Biochemist: The target is the tail terminator protein from an unclassified Caudoviricetes virus, with this sequence: MNPIEARNAMLDRFVEAWKPTGFQYRVENMKALDGQPAIPTGDSPWAKVTIRHEDGATTSLTGAHGVRRYEAVGYIIVQLFAPSGDANTKLYELADMLVSAFTKLTPHDCITYSRQRFQEKPGATGMAQVNFFTDFSYESER

The starting minibinder is: NRLKERFEEFLEELEEAIEDFLKEAEEAGFSKARDYYREMRELIFESKKLDYDQYEEYRFKAQKRYHRDYREFRREHHKDHKDHKDHKDHKDH

Predicted complex (target, then binder):
Amino acid sequence: MNPIEARNAMLDRFVEAWKPTGFQYRVENMKALDGQPAIPTGDSPWAKVTIRHEDGATTSLTGAHGVRRYEAVGYIIVQLFAPSGDANTKLYELADMLVSAFTKLTPHDCITYSRQRFQEKPGATGMAQVNFFTDFSYESER
Amino acid sequence: NRLKERFEEFLEELEEAIEDFLKEAEEAGFSKARDYYREMRELIFESKKLDYDQYEEYRFKAQKRYHRDYREFRREHHKDHKDHKDHKDHKDH
Repeated sequence: MNPIEARNAMLDRFVEAWKPTGFQYRVENMKALDGQPAIPTGDSPWAKVTIRHEDGATTSLTGAHGVRRYEAVGYIIVQLFAPSGDANTKLYELADMLVSAFTKLTPHDCITYSRQRFQEKPGATGMAQVNFFTDFSYESER
Repeated sequence: NRLKERFEEFLEELEEAIEDFLKEAEEAGFSKARDYYREMRELIFESKKLDYDQYEEYRFKAQKRYHRDYREFRREHHKDHKDHKDHKDHKDH
């Protein structure tokens, strides 16, 4: 699996979980859909997804029998935004949904997720924020 | 409580995944299918002895084991399945 395939698989998992909500989302370093602002307007919940690869590590099977395997590692940040005033109830519901999405086992891409965690952020005027995090790893071949 | 529920959901999904793996692998004639299945069944049995503070580390390791076994199956199954599928259409291997 290469980094592009992995990114697409991780985004697909997020989108599959997010799509039933009907809320908007944005992906860091991707243009919004035509006619949509970079930051959604209005008072509906929305999310910004960031996928960051860290420096990878070569597996212990390097070079044996002409196959090099590389463990790619990184993390996903989903910044969740929703109208303030409900003690972050909506944001925790959305974060909980993402925990379920990224603990669900799927065999297709063999991406391993771990350390799902939350970070509360000070709210901006009218909008509250909670960040969801998960680590990921997958095997890449060179 | 939430941790327990999520861990139980993970175990149910893992059981379904390894049963589907076994079915697919045996139909493809993958000779290691029963060995890999037994390994995953042992992991599920061991999980019943865990305290909740061990569940996250266990979930991570169980995922990696399942993904390793499934990748090895996919490599051999893709080759064997391709040879079976391509046996009629591709004669140069």

Structural biologist: Every structure and binding outcome here is computed, not measured.

Biochemist: The first mutant combines p.Arg6Ala and p.Arg71Glu. Binder Arg6, in helix 1, touches target Val99 and forms a salt bridge and backbone hydrogen bond with Asp96. Arg71, in helix 3, meets target Cys110 and pairs with Glu139. Does recognition improve?

Structural biologist: No, predicted recognition worsens greatly, and no reliable pose emerges. Alanine cannot form a salt bridge, and glutamate probably repels Glu139. Either could be responsible.

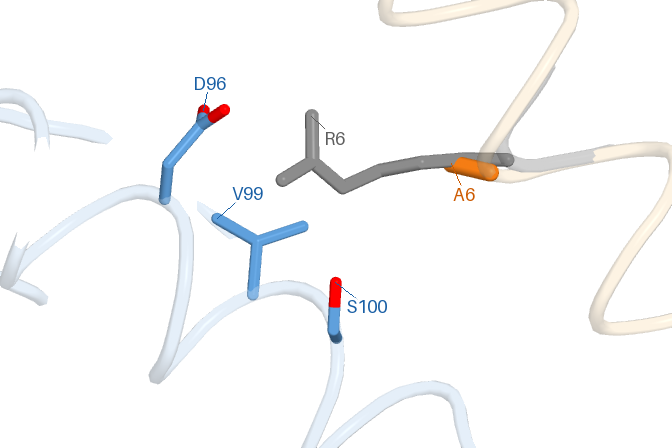
p.Arg6Ala overlaid on the earlier pose near Asp96, Val99 and Ser100, with the old side chain gray, the new one orange and target residues blue. Dashes in these pictures mark polar contacts in a single prediction; the text counts only contacts that most of the models share.

Biochemist: Binder Arg2, in helix 1, also pairs with target Asp96, while Phe60, in helix 3, rests on target Thr112 and Ser114. Do p.Arg2Gln and p.Phe60Ser make the binder less effective?

Structural biologist: Yes, far less effective in the prediction, with its placement uncertain. A charge and an aromatic surface disappear together, so I cannot apportion the loss.

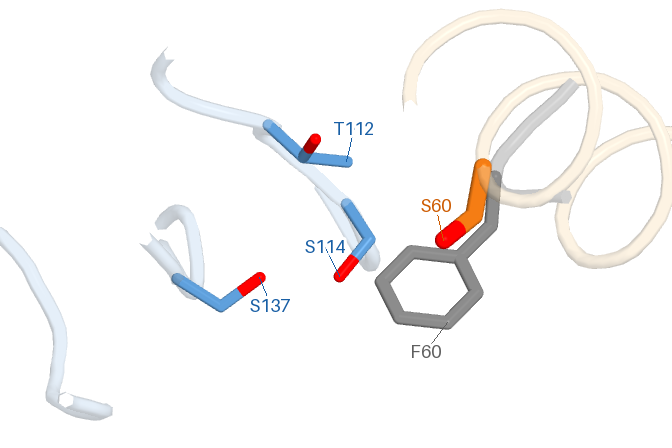
p.Phe60Ser with target Thr112, Ser114 and Ser137.

Biochemist: Binder His67, in helix 3, sits against target Cys110, Ile111 and Thr112, hydrogen-bonding to that threonine. Is p.His67Leu a gain or a loss?

Structural biologist: Seemingly a large loss, with no convincing modelled complex. Leucine lacks the flat ring and its polar nitrogens, so this site probably needs more than hydrophobic bulk.

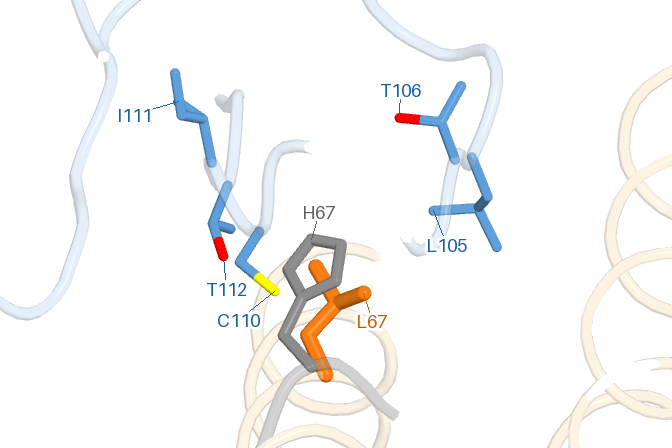
p.His67Leu with target Leu105, Thr106, Cys110, Ile111 and Thr112.

Biochemist: Binder Tyr70, in helix 3, covers target Pro107 and Cys110, beside Arg71 and its bridge to Glu139. Do p.Tyr70Asp and p.Arg71Lys strengthen, weaken or preserve binding?

Structural biologist: They weaken it sharply, by this estimate, leaving the pose unresolved. Lysine keeps the charge, so I suspect aspartate is a poor partner for the nonpolar loop residues, but neither mutation is isolated.

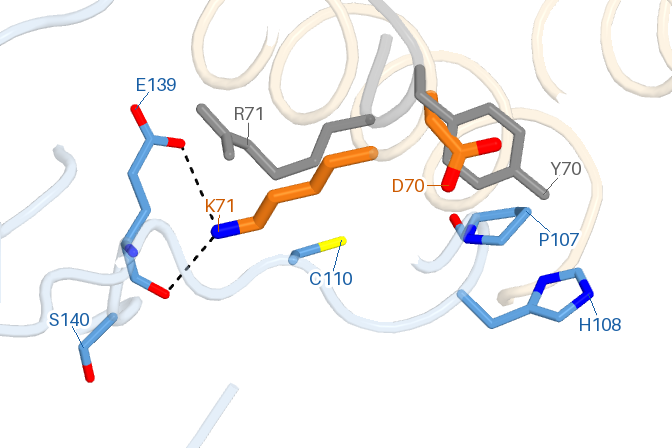
p.Arg71Lys and p.Tyr70Asp with target Pro107, His108, Cys110, Glu139 and Ser140.

Biochemist: Next are p.Glu13Lys and p.Tyr70Lys. Binder Glu13, in helix 1, touches target Lys104 and hydrogen-bonds to the Leu105 backbone; Tyr70 lies on Pro107 and Cys110. Is recognition better?

Structural biologist: No, it is predicted to be much worse, without a dependable arrangement. Lys13 may repel Lys104, and position 70 again loses its ring.

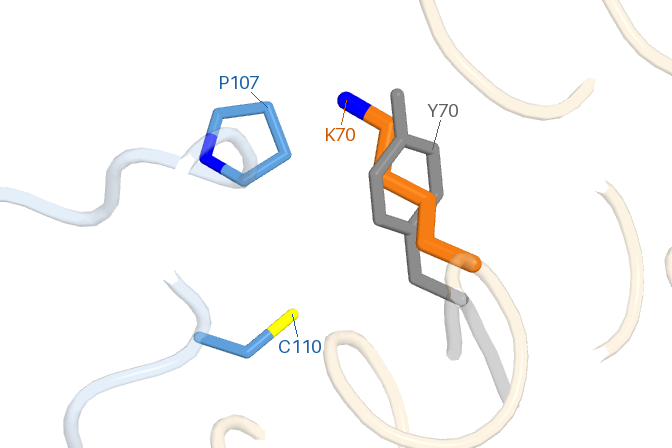
p.Tyr70Lys overlaid on the earlier pose near target Pro107 and Cys110.

Biochemist: Binder Glu9, in helix 1, has no lasting target contact, whereas Arg71 meets Cys110 and Glu139. Do p.Glu9Ser and p.Arg71Leu reduce effectiveness?

Structural biologist: Yes, the mutant is predicted to be less effective, and its docking is unclear. Leucine's inability to pair with Glu139 is the likelier cause, though Ser9 may contribute.

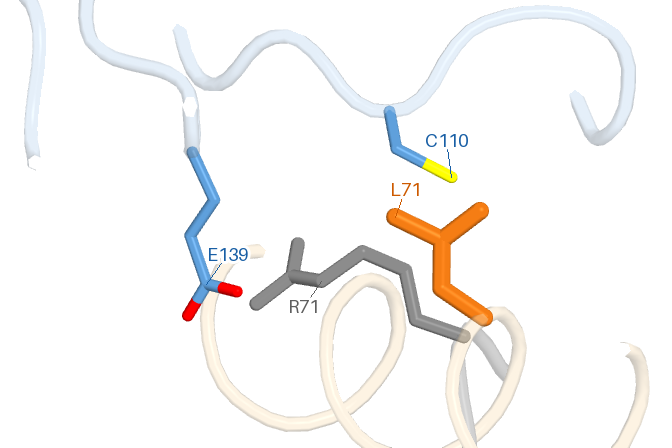
p.Arg71Leu with target Cys110 and Glu139.

Biochemist: Binder Glu56, in helix 3, hydrogen-bonds to the backbone of target Arg115. Is p.Glu56Arg a gain or a loss?

Structural biologist: A large predicted loss, with no trustworthy pose. Glutamate presumably accepts a hydrogen bond from the backbone amide. Arginine cannot, and it brings positive charge toward Arg115.

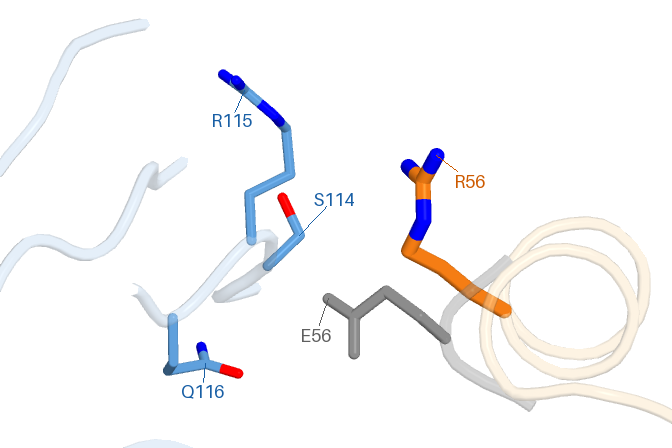
p.Glu56Arg overlaid on the earlier pose near target Ser114, Arg115 and Gln116.

Biochemist: Now p.Arg6Tyr and p.Glu27Lys, both in helix 1. Binder Arg6 engages target Asp96 and Val99; Glu27 has no stable partner on the target. What is your estimate for binding?

Structural biologist: It strengthens, by this estimate, and this mutant becomes the incumbent. Tyr6 hydrogen-bonds to the side chain and backbone of Asp96 and lies against Val99 and Ser100. Binder His67 gains a hydrogen bond to the target's Thr106 backbone. Tyrosine's ring and hydroxyl plausibly suit this partly polar helix face. Lys27 makes no steady contact, but could share the credit.

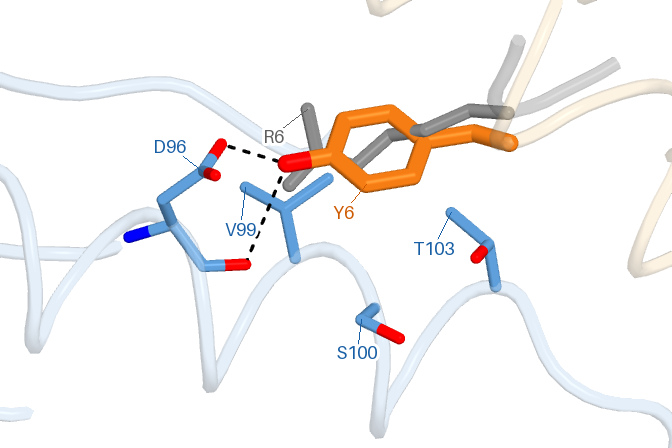
p.Arg6Tyr with target Asp96, Val99, Ser100 and Thr103.

Biochemist: Binder Asp20, in helix 1, has no persistent target contact. Does p.Asp20Val improve recognition?

Structural biologist: No, predicted recognition is about the same, so the incumbent stays. Valine finds no steady partner either, which may explain it, and binder Tyr70 loses touch with target Cys110.

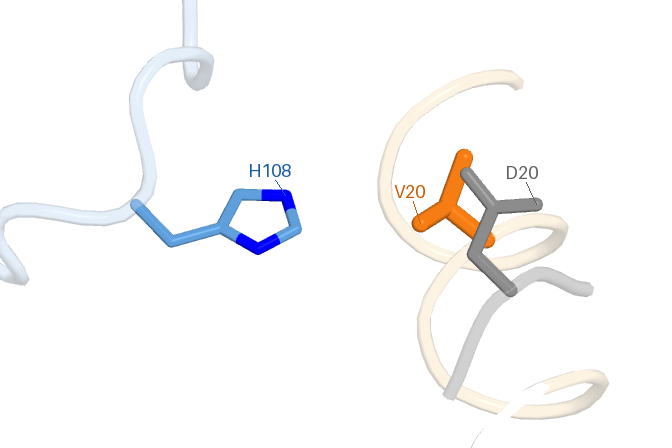
p.Asp20Val with target His108.

Biochemist: Binder Arg2 pairs with target Asp96, and Glu13 meets Lys104 and the Leu105 backbone. Do p.Arg2Ile and p.Glu13Leu make binding less effective?

Structural biologist: Yes, much less, according to a prediction that settles on no clear pose. Neither new side chain can form a salt bridge or hydrogen bond, so both are suspects.

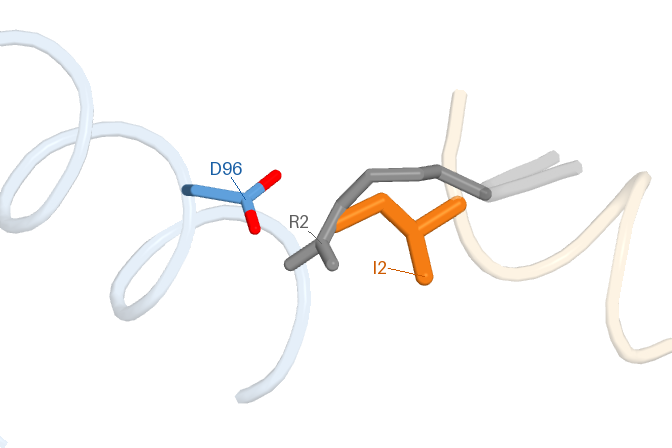
p.Arg2Ile overlaid on the earlier pose near target Asp96.

Biochemist: Back to binder Glu56 and its hydrogen bond to the target's Arg115 backbone. Is p.Glu56Thr a gain or a loss?

Structural biologist: Seemingly a large loss, and the modelled placement is unreliable. Threonine is probably too short to reach. Together with the arginine mutant, that suggests a need for a long hydrogen-bond acceptor, perhaps negatively charged.

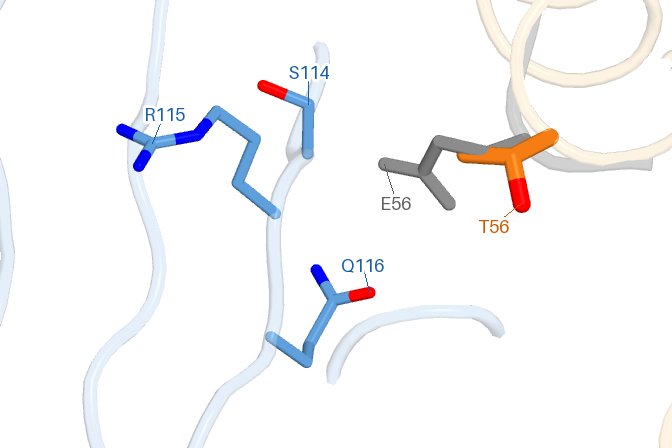
p.Glu56Thr with target Ser114, Arg115 and Gln116.

Biochemist: Binder Arg71 meets target Cys110 and Glu139. Arg75, also in helix 3, bridges to Glu139 and Glu141 but sits near the target's positive Arg69. Do p.Arg71His and p.Arg75Met strengthen, weaken or preserve binding?

Structural biologist: They weaken it greatly, by this estimate, with no credible pose. Any relief from repelling Arg69 seems outweighed by removing positive charge opposite the glutamates.

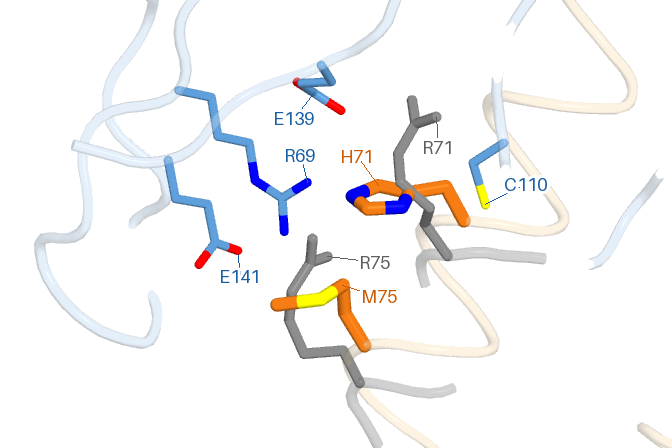
p.Arg71His and p.Arg75Met with target Arg69, Cys110, Glu139 and Glu141.

Biochemist: Binder Glu13 still touches target Lys104 and bonds to the Leu105 backbone. Does p.Glu13Ser improve recognition?

Structural biologist: Yes, predicted recognition improves greatly, making this the incumbent. Ser13 keeps the backbone hydrogen bond and nestles against both Lys104 and Leu105. Binder Arg2 gains a hydrogen bond to target Ser100, Glu9 reaches Lys104, and Tyr6 leans on Asp96. Tyr6 and His67 lose their backbone hydrogen bonds, and Tyr70 leaves Pro107. I infer that a small polar side chain lets helix 1 sit more snugly against the loop.

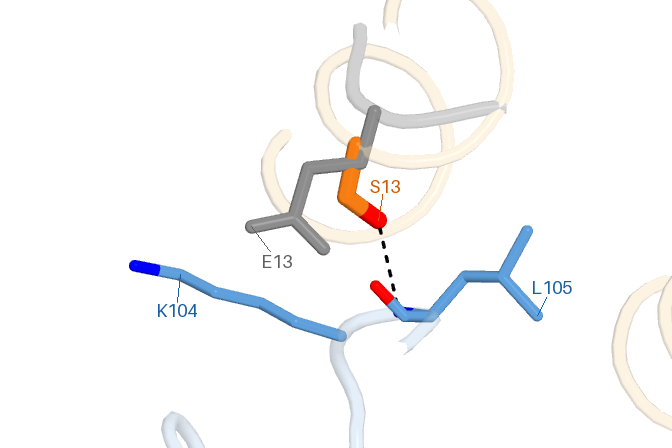
p.Glu13Ser with target Lys104 and Leu105.

Biochemist: Binder Ser13 now fits against target Lys104 and Leu105, and His67 against Leu105, Cys110, Ile111 and Thr112. Do p.Ser13Thr and p.His67Leu reduce effectiveness?

Structural biologist: Yes, predicted effectiveness falls steeply and the pose is doubtful. Leu67 alone caused a similar drop earlier, so this says little about threonine.

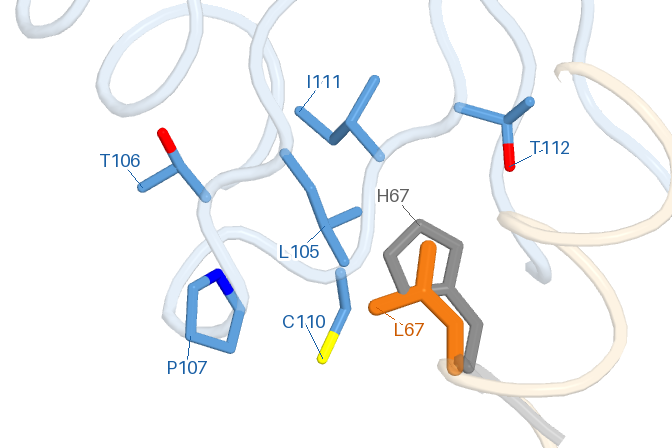
p.His67Leu with target Leu105, Thr106, Pro107, Cys110, Ile111 and Thr112.

Biochemist: Neither binder Asp20 nor Asp69, in helix 3, contacts the target steadily. Are p.Asp20Val and p.Asp69His together a gain or a loss?

Structural biologist: A predicted gain, and the incumbent takes both. Val20 now rests on target Pro107, while His69 finds no regular partner. Binder Glu24 gains a hydrogen bond to target His108; those from Tyr70 to His108 and Arg2 to Ser100 disappear. Valine against proline plausibly helps, but it was neutral earlier, so the gain may depend on Ser13, His69 or both.

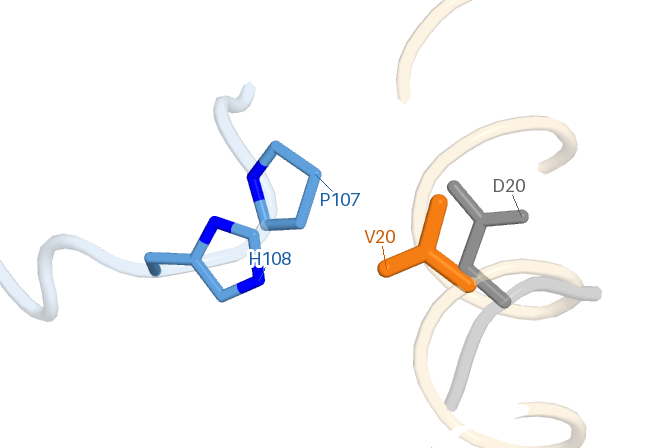
p.Asp20Val with target Pro107 and His108.

Biochemist: Binder Phe60 lies against target Thr112. Does p.Phe60Glu strengthen, weaken or preserve binding?

Structural biologist: It roughly preserves it, by this estimate, and the incumbent stays. Glu60 only grazes Thr112 and Ser114, so the ring seems dispensable here. That casts suspicion on Gln2 in the earlier mutant carrying Ser60, though serine and glutamate need not behave alike.

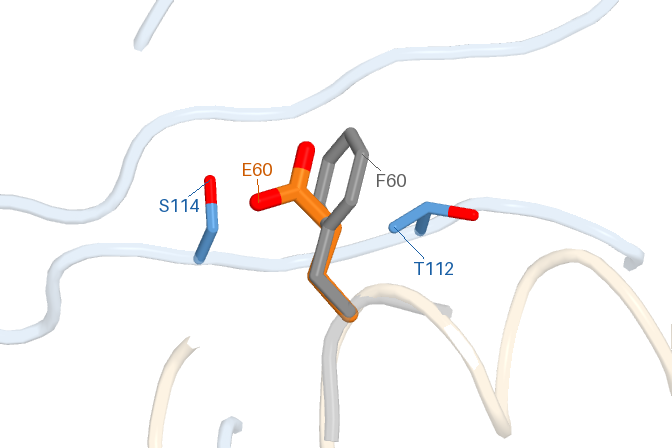
p.Phe60Glu with target Thr112 and Ser114.

Biochemist: Which design is best overall?

Structural biologist: The one carrying p.Arg6Tyr, p.Glu13Ser, p.Asp20Val, p.Glu27Lys and p.Asp69His. It is predicted to bind far better than the starting design, with a confidently modelled interface. Its sequence is: NRLKEYFEEFLESLEEAIEVFLKEAEKAGFSKARDYYREMRELIFESKKLDYDQYEEYRFKAQKRYHRHYREFRREHHKDHKDHKDHKDHKDH

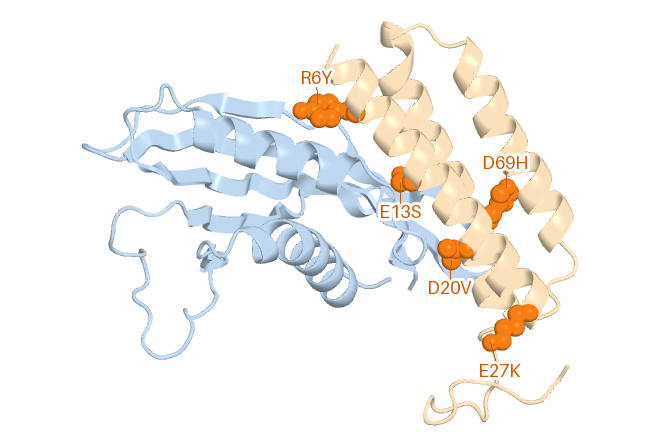
The final complex, with the target pale blue, the binder pale orange and side chains that differ from the start as orange spheres.

Biochemist: What does this target want from a binder?

Structural biologist: Along binder helix 1, the predictions favor tyrosine at 6 against target Asp96 and Val99, probably with arginine at 2 for the salt bridge. The clearest gain comes from a small hydrogen-bonding serine at 13, beside the Leu105 backbone. The nonpolar loop residues Leu105 and Pro107 are covered by binder Leu14, Ala17, Val20 and Tyr66, although of these only position 20 is varied.

Along helix 3, they favor glutamate at 56 for the Arg115 backbone and histidine at 67 against Cys110 through Thr112. Paired mutations also suggest keeping an aromatic ring at 70 and arginines at 71 and 75, facing Glu139 and Glu141. Binder Arg59, Gln63 and Lys64 add polar contacts but go untested, while position 60 tolerates glutamate.

The predictions argue against arginine or threonine at 56 and leucine at 67. With less certainty, they also disfavor lysine or leucine at 13, charged residues at 70, and removing the positive charges that face the target's acidic residues.